The target is a co-chaperone DjlA N-terminal domain-containing protein from a Verrucomicrobiota bacterium.

Target sequence: MNVTGFTAEQKQALLDLLIIGMYADHNLASAEDARVEQLLDTFQFASEYERDKFSDAAFTRASRQSGSPEAIRAYVGQVASHFPTREVRQRAYDILDGLLTSDGRVTSEESKLLSATKEIFQL

Starting minibinder: NPPPLSEEEVIRAIRKIVQLEERLEELIKRFNEVLKELRENPDDDSEEYEVKLFQLKVEIYMVRRQIKRLKKKLQ

A model of the two together, with the target as the first chain:
Amino acid sequence: MNVTGFTAEQKQALLDLLIIGMYADHNLASAEDARVEQLLDTFQFASEYERDKFSDAAFTRASRQSGSPEAIRAYVGQVASHFPTREVRQRAYDILDGLLTSDGRVTSEESKLLSATKEIFQL
Amino acid sequence: NPPPLSEEEVIRAIRKIVQLEERLEELIKRFNEVLKELRENPDDDSEEYEVKLFQLKVEIYMVRRQIKRLKKKLQ
């Protein structure tokens, strides 16, 4: 699976990055939740309880770390710091790209996430 | 199959769902208020409004996920 070899912290950061990018638009439709579920499926949790705890923690981090523009910029940097080498940054980007393009349709917001991730990771 | 919920556990779950649905309604109202402010006043504070909208959207989806799980447990 694409996430083989990622640490638990890198899996958390990958989900954090997805949430940061996908929940930035002003649409309250439920499409973003489907992408979160797709990523969580790749992590192969031992139970629904562990999966729910993992995902709730990510939403909690995003809520608590987004109190100001400065806070969210620091949060993005902290999340990105979990991918210290070009190799792992390329792998993380490829996972997001594959996830978002798998159904042959990429929304404007998904394209912005991919572009922003590429820039942050200096790919 | 997990054991059925006790009567006390069902009451607590229902009470929690009601609380979460009230919270959700408040969050959505606040989201729409902030969005209206942004659209009517596209000034220097737009970044602050965008961050607030992001935070509210994350909280809305977190609450939606919690409600869905609790309702599933009551089936």
């Amino acid at each position: 699976m694409n996430v083989t070899g990622f640490t638990a912290e890198q899996k958390q950061a990958l989900l954090d990055l997805l949430i940061i990018g996908m929940y930035a638009d002003h649409n309250l439709a439920s499409a973003e939740d489907a992408r979160v579920e797709q990523l969580l499926d790749t992590f192969q949790f031992a139970s629904e309880y562990e999966r729910d705890k993992f995902s709730d923690a990510a939403f909690t981090r995003a809520s608590r770390q987004s109190g100001s523009p400065e806070a969210i910029r620091a949060y993005v940097g902290q999340v990105a710091s979990h991918f210290p080498t070009r190799e792992v940054r390329q792998r993380a980007y490829d996972i997001l790209d594959g996830l978002l393009t798998s159904d042959g349709r990429v929304t404007s917001e998904e394209s912005k996430l991919l572009s922003a991730t590429k820039e942050i990771f200096q790919l | 199959n997990p054991p059925p919920l006790s009567e006390e556990e069902v009451i607590r779950a229902i009470r929690k769902i009601v609380q979460l649905e009230e919270r959700l309604e408040e969050l959505i109202k606040r989201f729409n208020e902030v969005l209206k402010e942004l659209r009517e006043n596209p000034d220097d504070d737009s970044e602050e409004y965008e961050v607030k909208l992001f935070q509210l959207k994350v909280e809305i989806y977190m609450v939606r996920r919690q409600i869905k799980r609790l309702k599933k447990k009551l089936q």

None of these binders was made or assayed; all structures and binding effects are computed.

The first trial, Glu47→Asp/Lys57→Ala in the binder's second helix, is predicted to impair binding. Lys57 forms salt bridges with target Asp25 and Glu32 and hydrogen-bonds to the backbone of the target loop at Asp25 and Asn27. Alanine keeps only a contact with target Tyr23. The shorter Asp47 also loses a salt bridge to target Arg73, so either substitution could contribute.

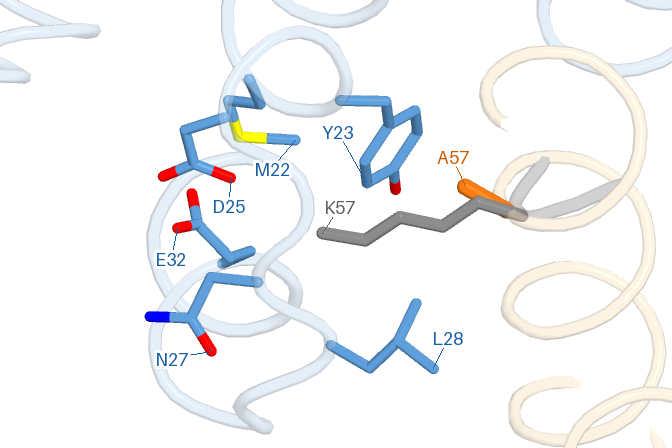
Lys57→Ala, with the old side chain gray, the new one orange, and target residues including Asp25, Asn27 and Glu32 blue. Each close-up shows one of several predicted models, with close polar atoms joined by dashes; the text goes by what most predictions agree on, which may be fewer bonds.

With Lys57→Gly/Arg65→Leu, predicted binding is reduced. Glycine gives up the lysine's polar network, while Leu65, two turns along the helix, loses the arginine's salt bridges to target Asp33 and Glu37. Both remove positive charge from beside an acidic surface, and their effects cannot be separated.

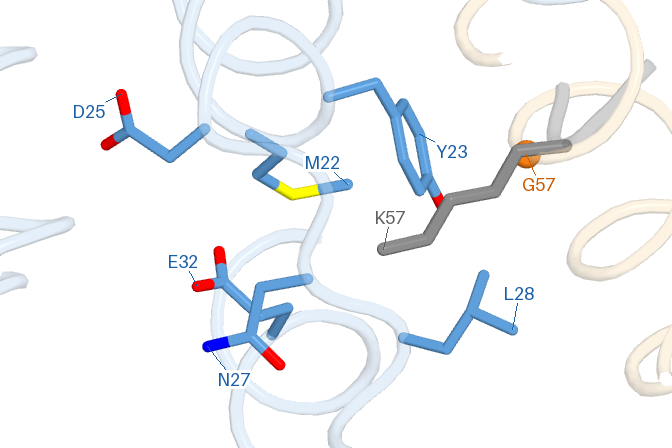
Lys57→Gly beside target Tyr23, Asp25, Leu28 and Glu32.

Leu35→Phe/Lys57→Leu/Arg69→Glu is computed to be strongly unfavorable. No reliable bound arrangement emerges, so only the old contacts offer clues. Leucine cannot replace the lysine's bonds, and Glu69 puts an acid where arginine pairs with target Asp52 and Asp56, which probably causes repulsion.

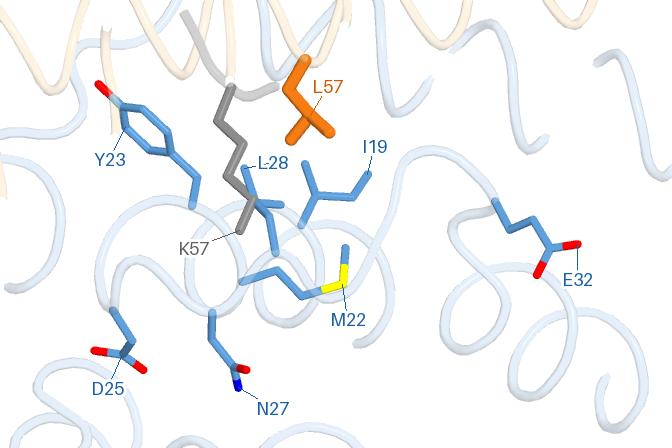
Lys57→Leu with target Tyr23, Asp25, Asn27 and Glu32.

Val58→Ile/Glu59→Arg leaves predicted binding essentially unchanged. Isoleucine sits against the same target patch as valine, formed by Tyr23, Phe59, Ala62 and Ser63, which seems to have room for another carbon. Arg59 drops the glutamate's hydrogen bond to target Ser63 at no evident cost. The starting design remains the current lead.

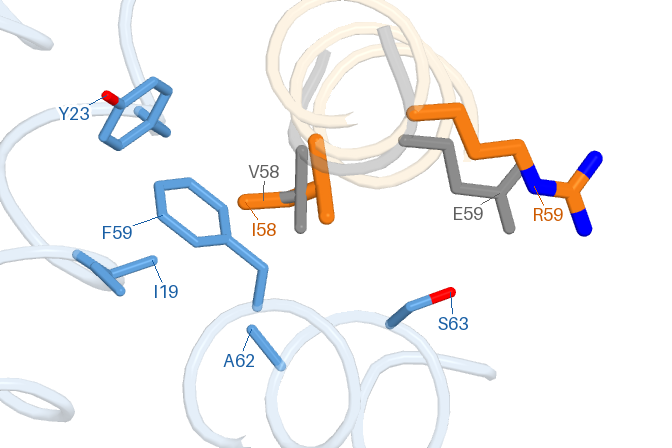
Val58→Ile/Glu59→Arg near target Tyr23, Phe59, Ala62 and Ser63.

The Leu35→Ala/Glu47→Ser/Arg69→Lys variant is predicted to bind more weakly. Ala35, in the binder's first helix, no longer reaches target His26, and Ser47 cannot form the salt bridge to target Arg73. Lys69 still pairs with target Asp56 but no longer with Asp52. Several small losses may be adding up.

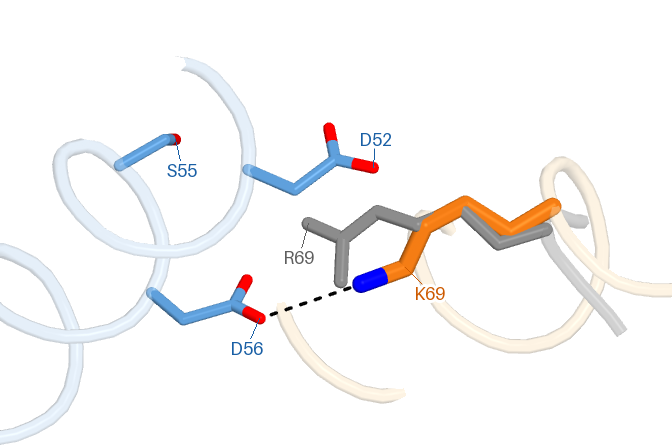
Arg69→Lys beside target Asp52, Ser55 and Asp56.

For Ile28→Val/Val58→Phe/Arg65→Asn, predicted binding falls sharply. Val28 still touches target Leu28, but Asn65 loses the arginine's salt bridges. Phe58 keeps the valine's partners and reaches target Ile19 as well. Its ring may be too bulky to let the helix sit as before, since binder Glu47 and Glu48 also lose contacts.

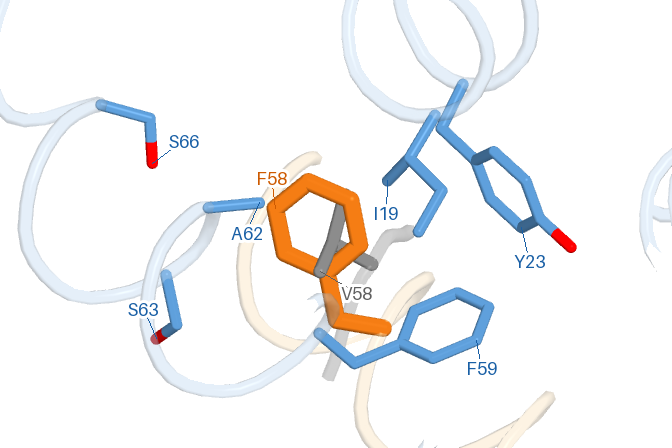
Val58→Phe among target Ile19, Tyr23, Phe59 and Ala62.

Leu53→Gln/Gln55→His is computed to be about neutral. Gln53 stays against target His26 and gains a hydrogen bond to it, while binder Glu50 loses its own. His55 preserves the bond to the backbone of target Ser63 and adds one to Ser66. This looks like an even exchange of polar contacts.

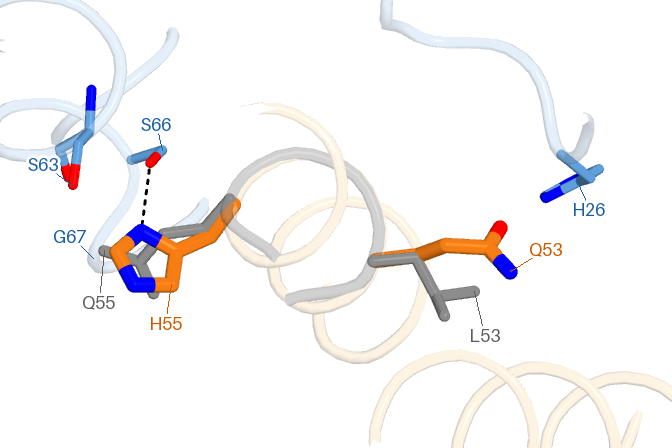
Leu53→Gln/Gln55→His with target His26, Ser63 and Ser66.

Glu47→Asp/Met62→Glu reduces predicted binding. Asp47 again falls short of target Arg73. Glu62 still lies against target Phe59, but a carboxylate is a poorer partner than methionine for an aromatic ring, and target Asp56 is nearby. Either change could account for the loss.

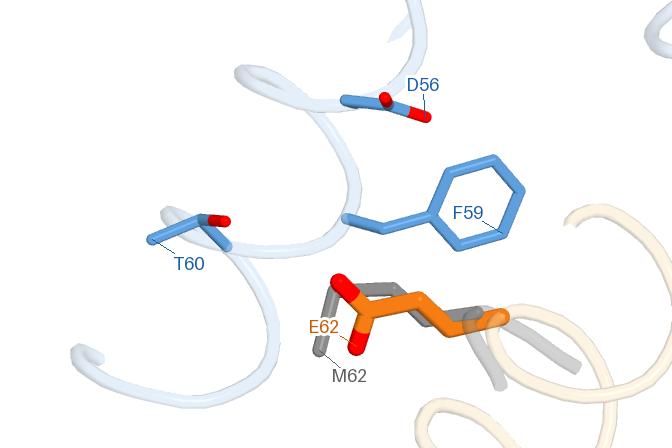
Met62→Glu beside target Asp56, Phe59 and Thr60.

Glu47→Phe/Lys57→Tyr/Val58→Ile is predicted to impair binding severely. Tyr57 rests on target Met22 and Tyr23 without any of the lysine's polar bonds, and Phe47 cannot pair with target Arg73. Binder Leu53 switches from target His26 to Tyr23, suggesting that the helix has shifted. Ile58 was tolerated earlier, so the aromatics are the likelier cause.

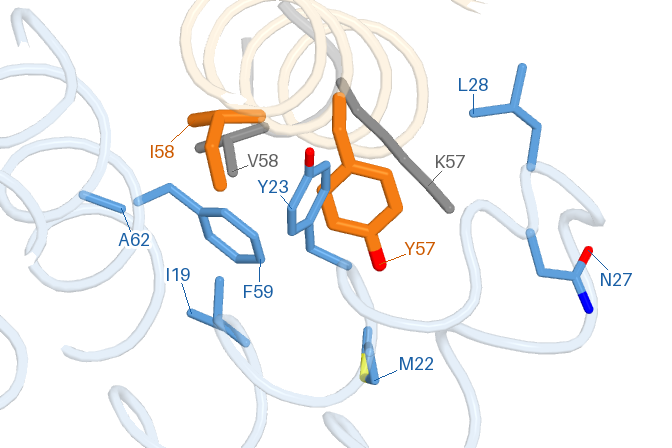
Lys57→Tyr/Val58→Ile near target Met22, Tyr23, Phe59 and Ala62.

With Leu35→Arg/Tyr61→Ile, predicted binding stays about level. In the second helix, Tyr61 hydrogen-bonds to the target backbone from Leu28 to Ser30, whereas isoleucine simply leans on target Tyr23 and Phe59. Arg35 trades packing against target His26 for a bond to its backbone. Either these contacts compensate, or the tyrosine contributes less than its bonds suggest.

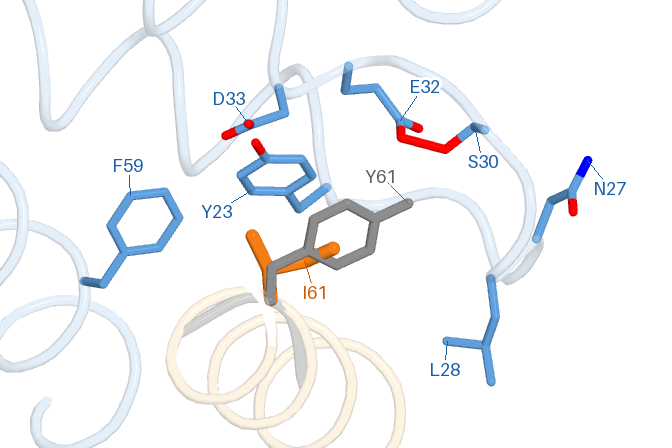
Tyr61→Ile with target Tyr23, Leu28, Ser30 and Phe59.

Ile28→Val/Glu48→Phe makes little difference to predicted binding. In the first helix, the smaller Val28 maintains contact with target Leu28. Phe48 removes a negative charge close to target Glu70 but only grazes Pro69, so its ring apparently finds little surface to cover.

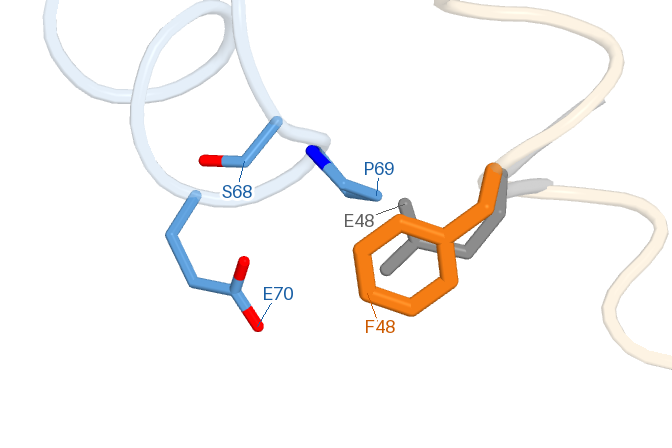
Glu48→Phe beside target Ser68, Pro69 and Glu70.

Predicted binding is essentially unchanged by Pro2→Ser/Arg64→Thr. Binder position 2 lies in a loop with no lasting target contact. Thr64 loses the arginine's hydrogen bond to the backbone of target Leu28, perhaps offset by a new salt bridge from binder Lys68 to target Asp33. The current lead is still the starting design.

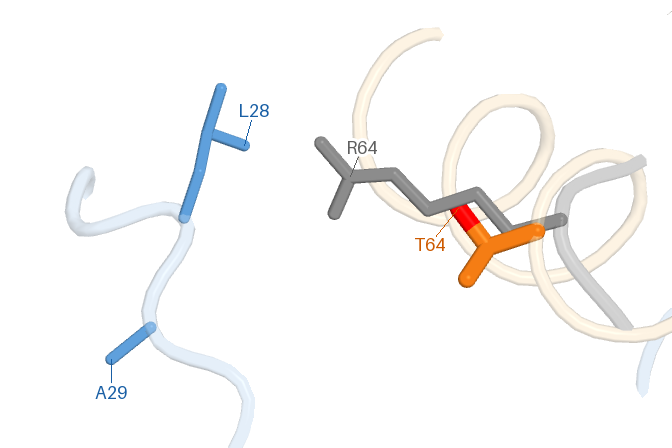
Arg64→Thr near target Leu28 and Ala29.

Leu27→Ala/Val51→Ile/Tyr61→Gly is predicted to improve binding, and all three substitutions pass into the current lead. Early in the second helix, Ile51 extends the valine's contacts with target Ser68 and Pro69 to Gly67 and Ile72. Gly61 abandons the tyrosine's hydrogen bonds, while binder position 27 stays out of the interface. Elsewhere, binder Phe54 gains target Ala24, and binder Lys68 pairs with target Asp33. Fuller packing at 51 may help, or removing the ring may let the helix settle; the trial does not distinguish these.

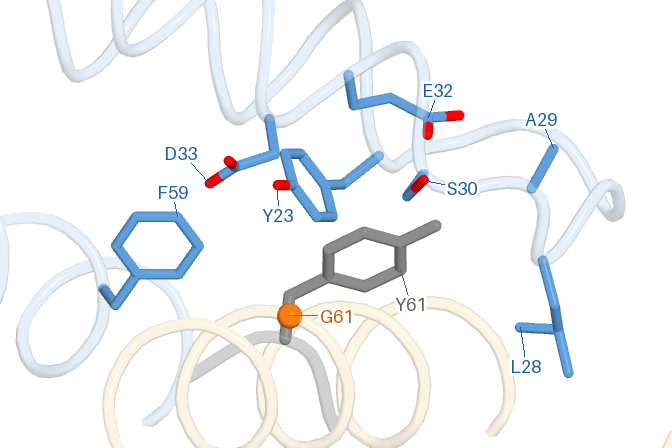
Tyr61→Gly with target Tyr23, Leu28, Ser30, Asp33 and Phe59.

Against this new lead, Lys57→Arg/Arg65→His is computed to be roughly neutral and is not kept. Arg57 pairs with target Glu32 and Asp33 and bonds to the target backbone at Asn27 and Ala29, apparently doing the lysine's job with slightly different partners. His65 exchanges salt bridges for packing against target Val36, Glu37 and Phe59, with a hydrogen bond to Glu37.

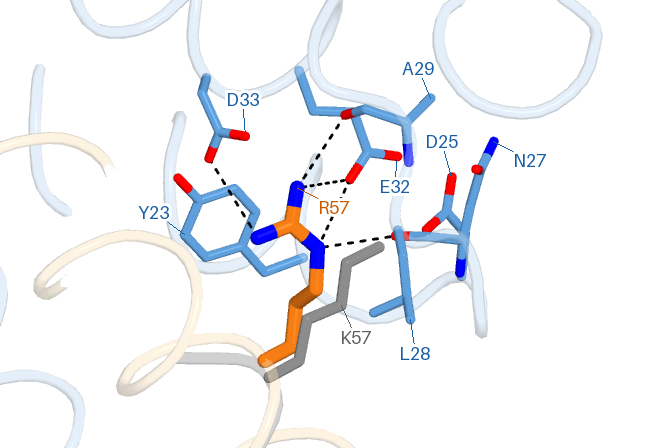
Lys57→Arg among target Asp25, Asn27, Ala29, Glu32 and Asp33.

Asn32→Phe/Arg65→Val is computed to be unfavorable. Phe32, in the first helix, gains packing against target Leu28, but the short Val65 loses the salt bridges and the contact with target Phe59, scarcely reaching Glu37 and Ser55. Leaving that site unfilled is a plausible cause, though the new ring could also be responsible.

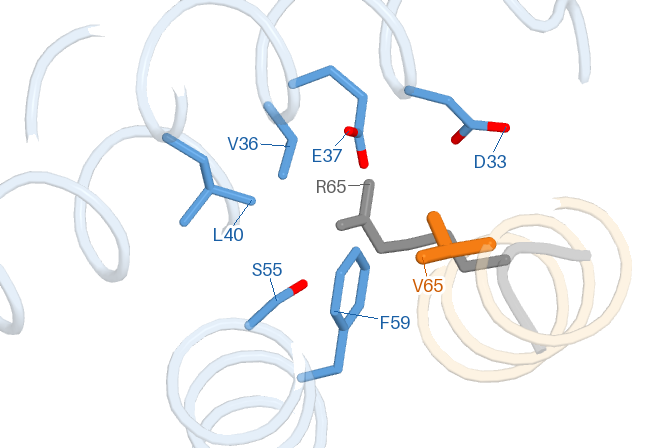
Arg65→Val beside target Asp33, Glu37, Ser55 and Phe59.

Arg64→Asn/Lys68→Ala leaves predicted binding about where it was. Both positions, late in the second helix, disengage, giving up the bond to the backbone of target Leu28 and the salt bridge to target Asp33. Nothing replaces these contacts, which suggests that they are dispensable.

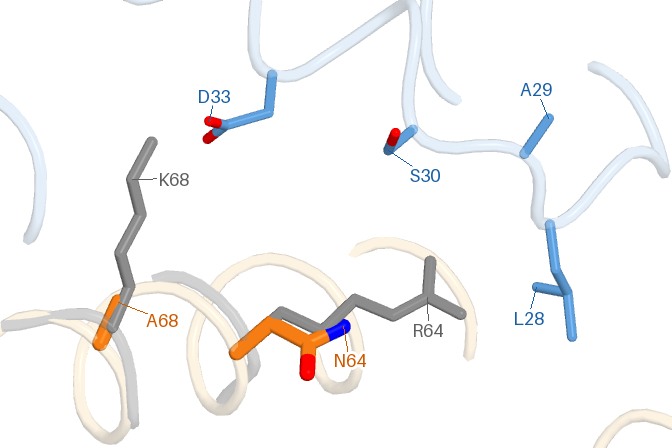
Arg64→Asn/Lys68→Ala near target Leu28, Ala29, Ser30 and Asp33.

The Ile28→Trp/Lys57→Met/Arg65→Thr variant is predicted to bind far more weakly. Met57 lies along target Tyr23 and the loop from His26 to Leu28 but makes no polar bonds, suggesting that length without charge is insufficient. Thr65 only brushes target Glu37. Trp28 still meets target Leu28, while binder Phe31 and Leu35 lose contacts with that loop, possibly through crowding.

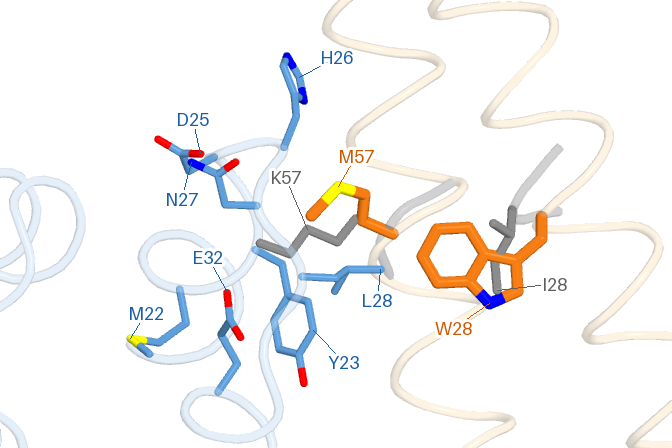
Ile28→Trp/Lys57→Met with target Tyr23, Asp25, His26, Leu28 and Glu32.

Leu35→Tyr/Glu50→Tyr/Leu53→Tyr greatly reduces predicted binding. All three original side chains contact target His26. Tyr35 and Tyr53 still do, but Tyr50 loses the glutamate's hydrogen bond and lies against target Ile72 instead. So much added bulk probably fits poorly around the histidine.

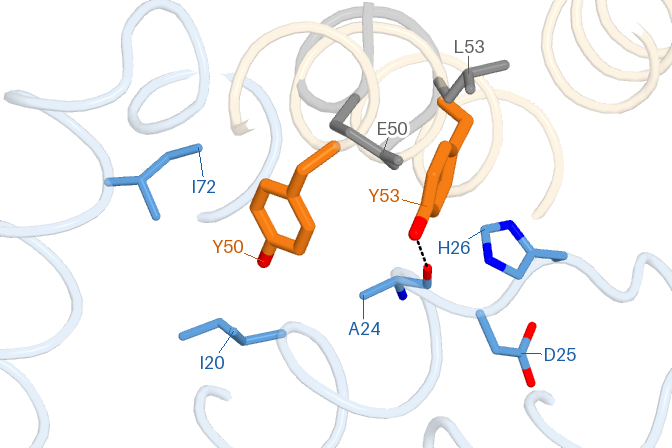
Glu50→Tyr/Leu53→Tyr near target Ala24, His26 and Ile72.

With Val58→Leu/Arg65→Leu, predicted binding is improved, and this variant becomes the current lead. Leu58 covers the same target patch as valine and may fill it better. Leu65 forgoes salt bridges but packs against target Asp33, Glu37 and Phe59, a fit it did not achieve alongside Gly57 and Tyr61 in the second trial. Binder Arg64 now pairs with target Asp33, and binder Met62 and Gln66 engage target Asp56. The gain cannot be assigned to either leucine alone.

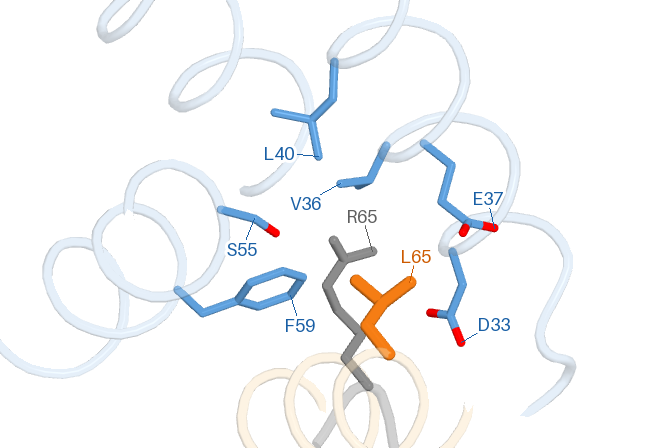
Arg65→Leu among target Asp33, Val36, Glu37 and Phe59.

The best design overall carries Leu27→Ala/Val51→Ile/Val58→Leu/Tyr61→Gly/Arg65→Leu and is predicted to bind much more tightly than the start, with a confidently modelled interface.

Final sequence: NPPPLSEEEVIRAIRKIVQLEERLEEAIKRFNEVLKELRENPDDDSEEYEIKLFQLKLEIGMVRLQIKRLKKKLQ

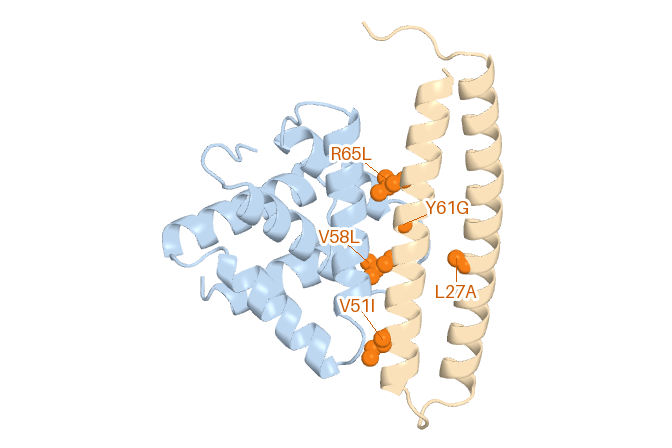
The final complex, with the target pale blue, the binder pale orange, and side chains that differ from the start as orange spheres.

For this target, the predictions favor an interface carried by the binder's second helix, with a long, positively charged side chain at 57 to meet target Glu32 and the neighboring loop backbone. Lysine or arginine serves; every variant with anything else there has weaker predicted binding, although each also carries other substitutions. Around this anchor, they favor medium-sized aliphatic residues: isoleucine at 51 against target Gly67 to Pro69, and leucine at 58 against target Tyr23 and Phe59. Binder Phe54 packs between these sites but was never varied. Position 65 seems to need reach more than charge, since arginine, histidine and leucine can all be accommodated, leucine depending on its neighbors. Position 61 can do without a side chain, and the polar contacts at 64 and 68 look optional, at least while Arg65 is present.

The predictions also favor keeping binder Leu35, Glu50 and Leu53 around target His26, along with binder Glu47, Met62 and Arg69. As far as combined substitutions can show, the things to avoid are an uncharged residue at 57, a short one at 65, an aromatic ring at 58, a cluster of large rings around target His26, and acids at 62 or 69 facing the target's Asp52 and Asp56.